The binder covers a largely helical surface of a DUF433 domain-containing protein, where aromatic and aliphatic patches are bordered by loops and charged side chains. It is a 67-residue minibinder that lays two helices across this face.

Target sequence: MPTVQKSLRIPDEVAKAIEEAAEASGRDFSTVANELIAEAVKMRRCPGILFADGPSGRRARIAGAGLEVWEIIATYQSLERDVERLRHAYHWLSEPQLRATLGYYAAYPEEIDRQISQNDAWTQARLAERYPSLTPDRP

Starting binder: NKEEEKQRKIKILKFLIQETHLIYKRAEEELEKTKSEGIEARLSAAIFYAWNLFLKLVKALAKVEDQ

This is the structural model for those sequences.
Amino acid sequence: MPTVQKSLRIPDEVAKAIEEAAEASGRDFSTVANELIAEAVKMRRCPGILFADGPSGRRARIAGAGLEVWEIIATYQSLERDVERLRHAYHWLSEPQLRATLGYYAAYPEEIDRQISQNDAWTQARLAERYPSLTPDRP
Amino acid sequence: NKEEEKQRKIKILKFLIQETHLIYKRAEEELEKTKSEGIEARLSAAIFYAWNLFLKLVKALAKVEDQ
């Protein structure tokens, strides 16, 4: 990704919070700051979406449901991108929650596609290494 | 009658979809907590199979609804 350099003056309390997060995760200040800025921009662009830590890192989620955007979109793709089938499958989610999810995917498709691919690759590799006899054959 | 059987299948599938999804999310939460390599491996298998079952169930629901 191309980057640009911009100079910012950050309030002391915000800079300290970023430093603490960077230290806790073993990452440098710039990496954490860039992550937080990108998330804030995405949340403003895509109402109803939050970011939180999870088992596979920090990912976009639907506010109020604890569901990650990538998992809902993976389901959407498996249903041939049929919105009504998706709504029937996630029958406990509201229409605004599903709309927010589809809106986020429309805005950030490469991010979500990468997460779907990462999930598939991670799961298959771990099963093949630990439980080779349990790994299903693929058609 | 066939329409009543179809609606019973839909109700069962929707229930199983939500329950399977809950199992998937619980396994993910437990994986984040564990430091045991043996428990991590079993949770990873549970996550994999729950996710794949969930996808099979949503496809089955779509098929029944198209009948």
């Amino acid at each position: 990704m191309p980057t640009v350099q911009k100079s910012l003056r950050i309030p002391d309390e915000v800079a300290k919070a970023i430093e603490e997060a960077a230290e806790a995760s073993g990452r440098d200040f710039s990496t954490v700051a860039n992550e937080l800025i990108a998330e804030a921009v995405k949340m403003r662009r895509c109402p109803g979406i939050l970011f939180a830590d999870g088992p596979s890192g920090r990912r976009a989620r639907i506010a109020g449901a604890g569901l990650e955007v990538w998992e809902i979109i993976a389901t959407y793709q498996s249903l041939e991108r049929d919105v009504e089938r998706l709504r029937h499958a996630y029958h406990w989610l509201s229409e605004p929650q599903l709309r927010a999810t589809l809106g986020y995917y429309a805005a950030y498709p490469e991010e979500i596609d990468r997460q779907i691919s990462q999930n598939d690759a991670w799961t298959q590799a771990r099963l093949a290494e630990r439980y080779p006899s349990l790994t299903p054959d693929r058609p | 009658n066939k329409e009543e059987e179809k609606q019973r299948k839909i109700k069962i599938l929707k229930f199983l979809i939500q329950e399977t999804h809950l199992i998937y999310k619980r396994a993910e939460e437990e994986l984040e907590k564990t430091k045991s390599e043996g428990i991590e491996a079993r949770l990873s298998a549970a996550i994999f199979y729950a996710w794949n079952l969930f996808l099979k169930l949503v496809k089955a629901l779509a098929k029944v609804e198209d009948q």

All structures here, and all gains, losses and ties in binding, are computed rather than measured. Each mutant is compared with the parent, meaning the best design so far, and swaps always refer to binder positions.

## Mutant 1: F54M

With F54M in place, predicted binding falls. The phenylalanine on helix 2 rests against target T75 and Y90, while methionine only grazes them, and binder H21 loses its hydrogen bond to target E71. A broad, rigid ring probably fills this spot better than a flexible chain, and F54 stays.

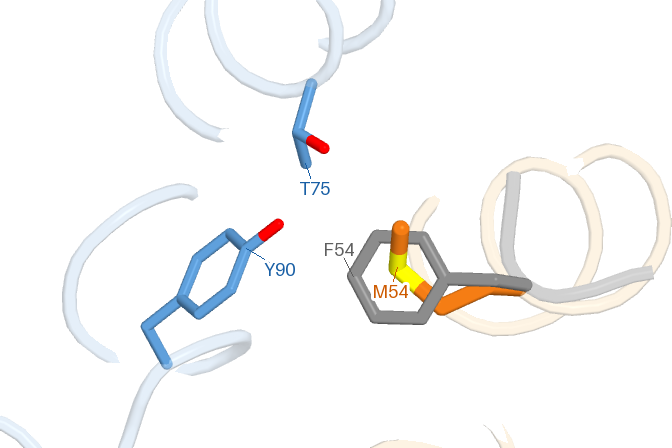
F54M beside target T75 and Y90, with the old side chain gray, the new one orange and target residues blue. These views use one predicted model apiece and draw its polar contacts as dashes; the discussion ignores those that don't recur across predictions.

## Mutant 2: A41M, L61Y, E65D

According to the prediction, A41M, L61Y and E65D make the binder far worse at holding the target. In the parent, A41 touches target Y131, and both L61 and E65 meet target H88. The mutant cannot be placed reliably, so crowding by the two larger side chains is only a guess.

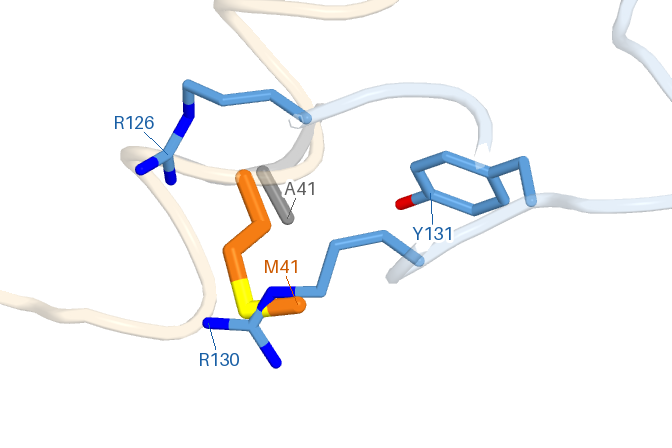
A41M, laid onto the parent's pose, with target R126, R130 and Y131.

## Mutant 3: V58R

Predicted affinity after V58R is sharply reduced. The valine nestles among target T75, L79 and A89, and with arginine no dependable binding arrangement emerges. A long, charged side chain likely cannot fit this small, mostly nonpolar site.

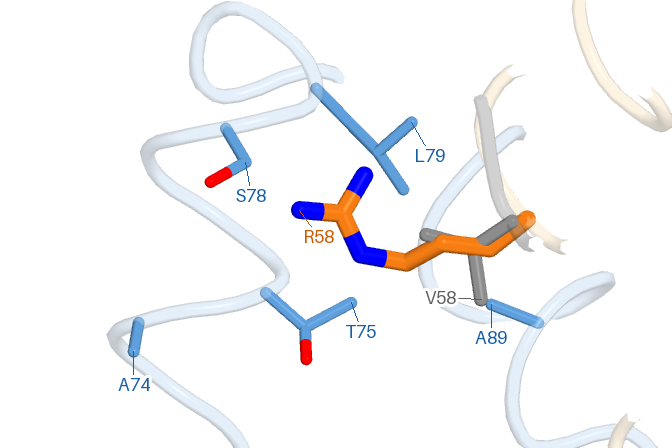
V58R with target A74, T75, S78, L79 and A89.

## Mutant 4: K14H, F48L, F54Y

Relative to the parent, K14H, F48L and F54Y greatly weaken the modelled association. Three patches change at once: K14 meets target H88 and H91, F48 covers target T123, Q124 and L127, and F54 lies on target T75 and Y90. The new complex is too uncertain to show which swap matters.

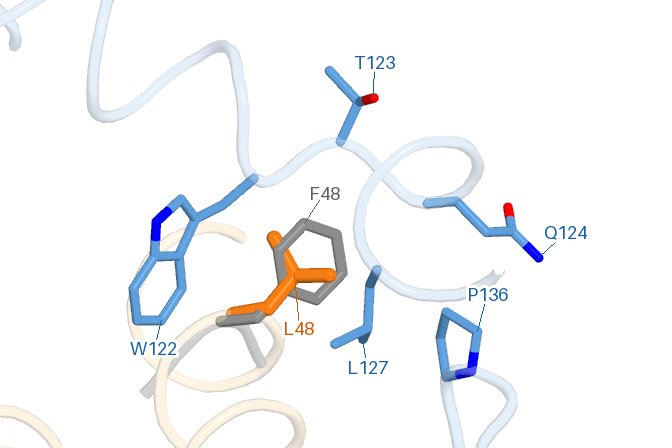
F48L with target W122, T123, Q124, L127 and P136.

## Mutant 5: E40F

With E40F in place, computed binding stays about level. The glutamate on helix 2 forms a salt bridge with target R126, whereas phenylalanine finds no lasting partner. That charge pair seems to contribute little, and the parent is kept.

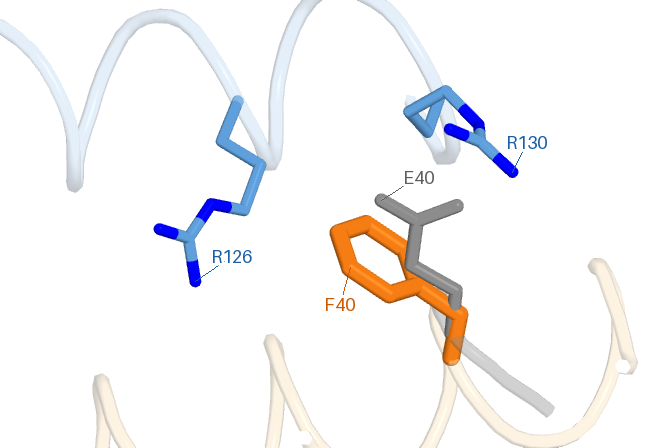
E40F near target R126 and R130.

## Mutant 6: E28L, L61I, E65A

The prediction has E28L, L61I and E65A making the binder much worse at holding the target. E28L removes a negative charge near target E71, which ought to be welcome, but the other two swaps alter residues that lean on target H88. Disturbing that patch may be the cost, though there is no trustworthy pose to confirm it.

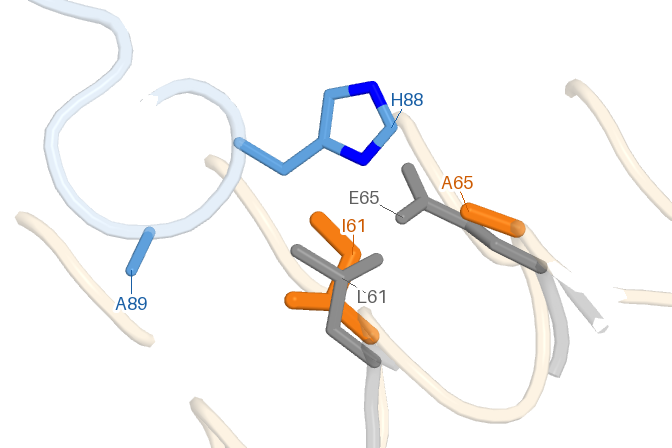
L61I and E65A beside target H88 and A89.

## Mutant 7: E32K, L55K, D66E

Expected affinity after E32K, L55K and D66E is much lower. K32 keeps the contact with target G54 and adds P55, and E66 preserves the salt bridge to target R85. K55, however, loses the leucine's packing against target T75. That makes L55K a plausible culprit, but it is never tested alone.

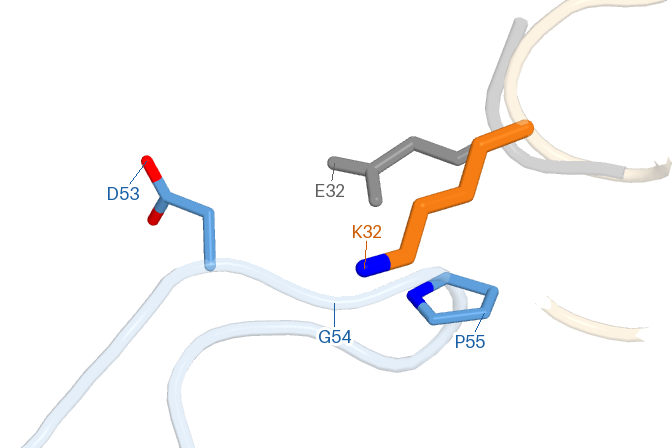
E32K with target D53, G54 and P55.

## Mutant 8: E32L

Compared with the parent, still the starting design, E32L greatly strengthens the predicted association. Where glutamate touches only target G54, leucine covers both G54 and P55, and binder L31 also settles onto that proline. This glycine-proline loop probably suits a nonpolar neighbor, and removing an acid near target D53 may help too. This mutant becomes the parent.

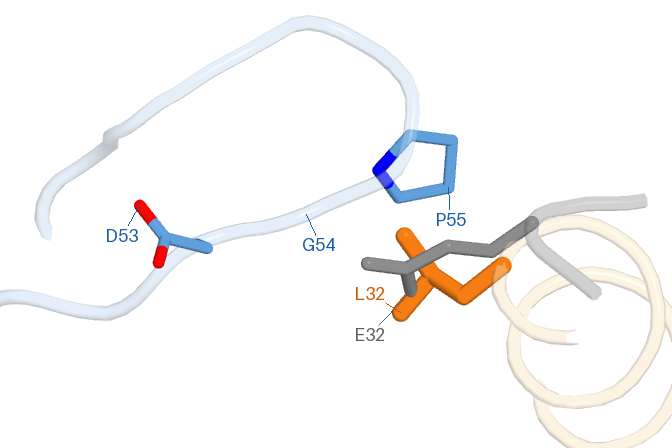
E32L with target D53, G54 and P55.

## Mutant 9: Q18Y

With Q18Y in place, modelled binding hardly moves. The glutamine on helix 1 lies against target H91 and W92, while tyrosine meets only W92. The ring may make up for the lost contact without adding more, and the swap is not kept here.

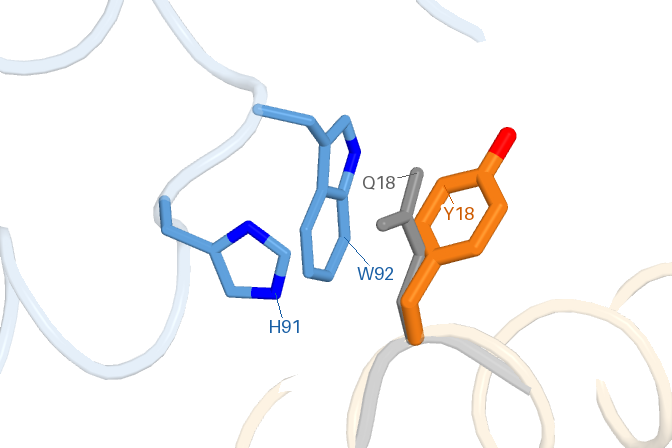
Q18Y beside target H91 and W92.

## Mutant 10: Q18W

By the prediction, Q18W leaves the binder about as good at holding the target. Tryptophan likewise keeps target W92 and gives up H91, so a still larger ring appears to offer no advantage on this loop.

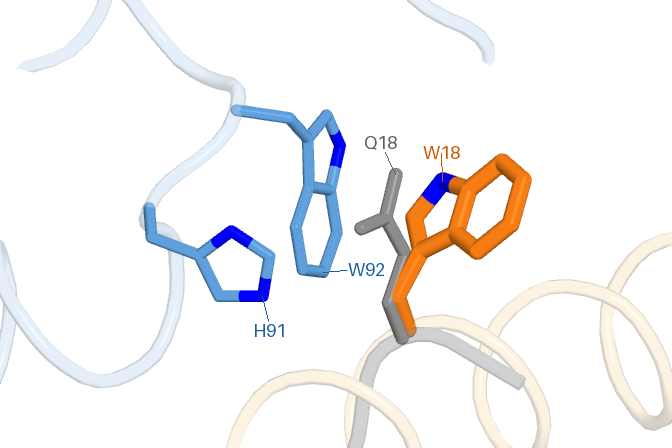
Q18W beside target H91 and W92.

## Mutant 11: I17E

Computed affinity after I17E drops steeply. The isoleucine presses on target W92, whereas glutamate contacts target A89 instead. The likely penalty is losing hydrophobic cover on the tryptophan while bringing a charge into the interface.

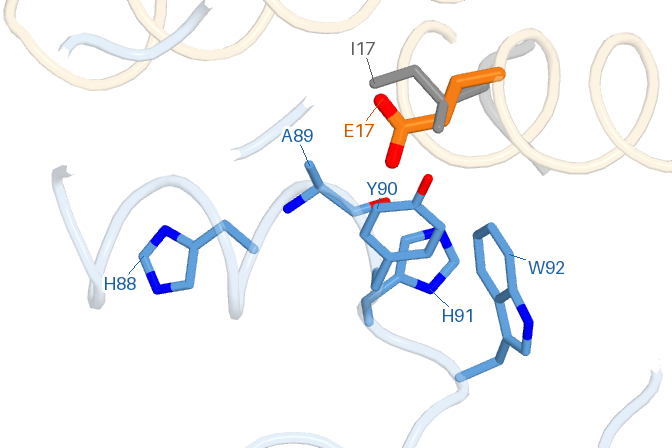
I17E with target H88, A89, Y90, H91 and W92.

## Mutant 12: K14L, Y49W, V58D

Relative to the parent, K14L, Y49W and V58D severely weaken the predicted association. The parent's K14 meets target H91 and its Y49 hydrogen-bonds to target Q124, but the mutant has no credible pose for comparison. V58D is my main suspect because, like V58R, it puts a charge where valine meets target T75, L79 and A89.

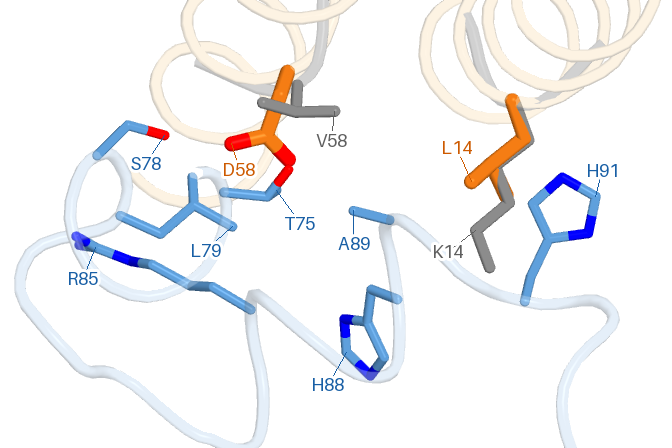
V58D and K14L, laid onto the parent's pose, with target residues including T75, L79, H88, A89 and H91.

## Mutant 13: Q18I

With Q18I in place, expected binding falls. Isoleucine touches target H91 and W92 just as glutamine does, and binder Y49 even gains a hydrogen bond to the backbone of target L134. The contacts do not explain this loss.

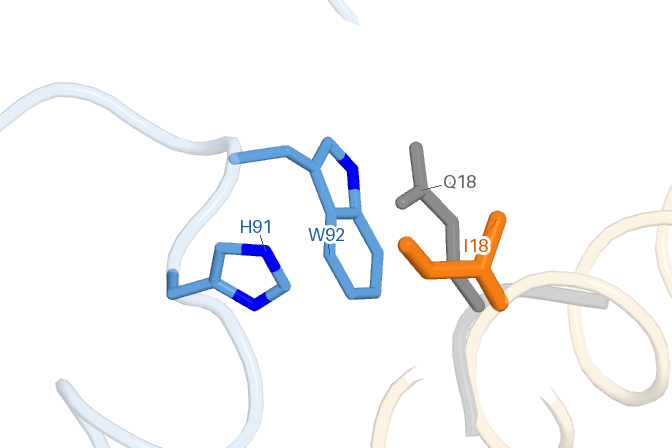
Q18I beside target H91 and W92.

## Mutant 14: Q18Y, A45V, E65M

According to the prediction, Q18Y, A45V and E65M make the binder better at holding the target. A45 only brushes target L127 and L134, while valine packs against both and against target Y131. Binder Y49 also gains packing on target Q124 and L127. M65 stays on target H88 without the glutamate's hydrogen bond, and Y18 rests on target W92.

Better filling of the hydrophobic patch around V45 is an attractive explanation, since Q18Y alone is about neutral, but nothing separates A45V from E65M. All three swaps join E32L in the new parent.

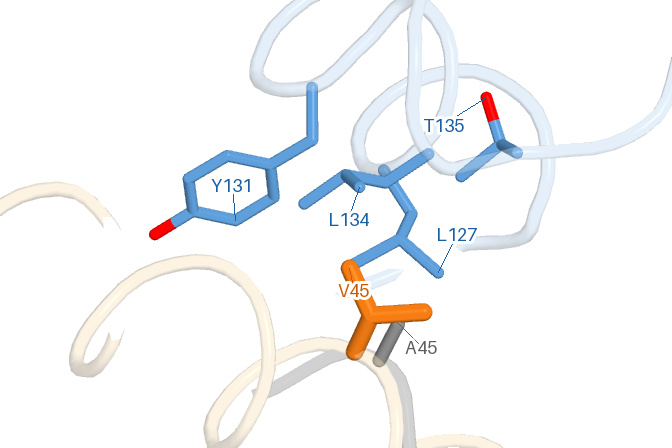
A45V with target L127, Y131, L134 and T135.

## Mutant 15: Y18E, K25I, K59R

Predicted affinity after Y18E, K25I and K59R is essentially unchanged. E18 gains a hydrogen bond to target H91, and R59 gains one to target S78. Meanwhile I25 gives up the lysine's salt bridge to target E71 and its hydrogen bond to the backbone of target G66. These changes may cancel, and the parent stays.

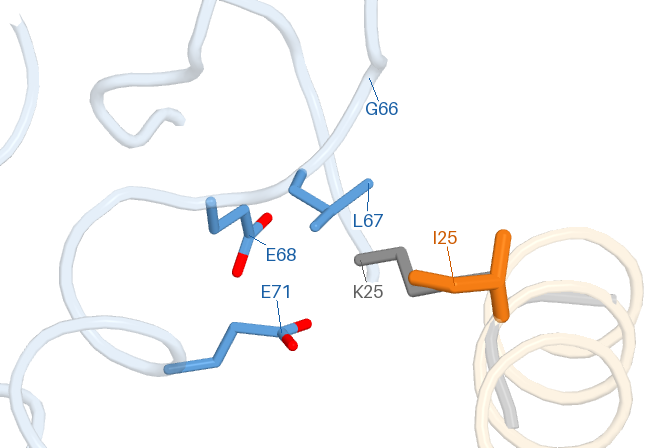
K25I with target G66, L67, E68 and E71.

## Mutant 16: K14Y

Against the parent, K14Y does little to the modelled association. Like lysine, tyrosine hydrogen-bonds to target H88 and keeps a backbone hydrogen bond with target H91. Preserving those links probably explains the tie, and K14 is retained.

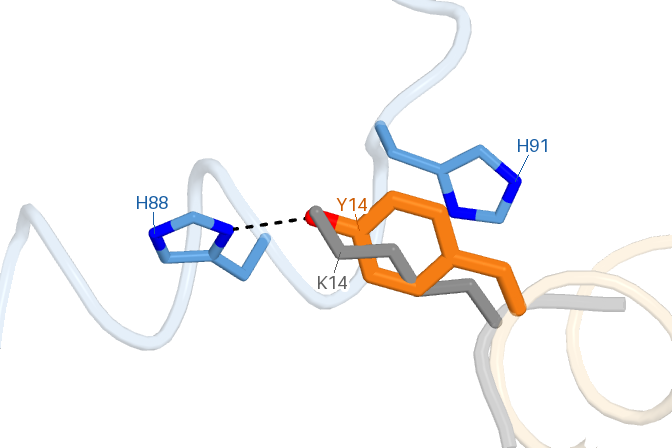
K14Y beside target H88 and H91.

## Mutant 17: Y18I

With Y18I in place, predicted binding stays roughly level. Isoleucine keeps target W92 and adds H91, while packing is lost between binder K14 and target H88, and between binder V58 and target T75. Since isoleucine does worse than glutamine in the earlier parent, its effect may depend on the surrounding sequence. Y18 stays.

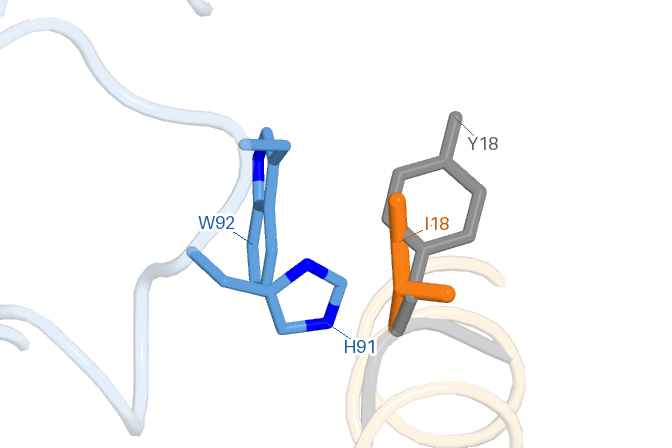
Y18I beside target H91 and W92.

## What the target wants

The best design in the series is mutant 14, which carries Q18Y, E32L, A45V and E65M. It is predicted to bind far better than the start, with a confidently modelled interface.

Final binder: NKEEEKQRKIKILKFLIYETHLIYKRAEEELLKTKSEGIEARLSVAIFYAWNLFLKLVKALAKVMDQ

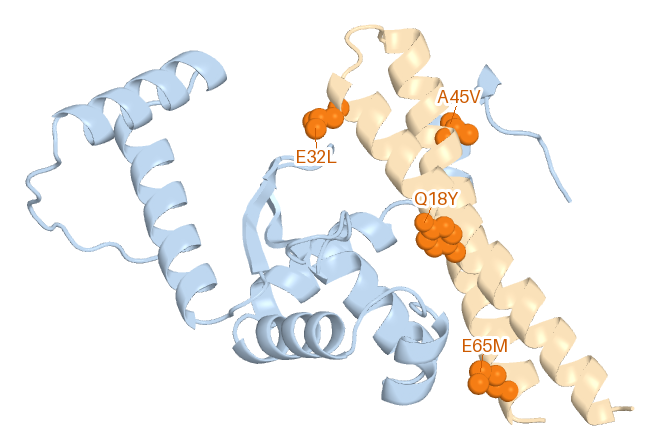
The final complex, with the target pale blue, the binder pale orange and side chains that differ from the start as orange spheres.

The predictions favor well-fitted nonpolar side chains along both helices. Single swaps support binder leucine at 32 by the target's G54 and P55 loop, isoleucine at 17 on target W92, phenylalanine at 54 on target T75 and Y90, and valine at 58 among target T75, L79 and A89. Valine at 45, facing target L127, Y131 and L134, also looks favorable, as does keeping binder F48, L55 and L61, though that evidence comes only from combined swaps.

Binder positions 14 and 40 each tolerate an aromatic replacement, and 18 accepts glutamine, tyrosine or tryptophan about equally. The predictions argue against charge at 17 or 58, and possibly 55, against glutamate at 32, and against trading the ring at 54 for methionine.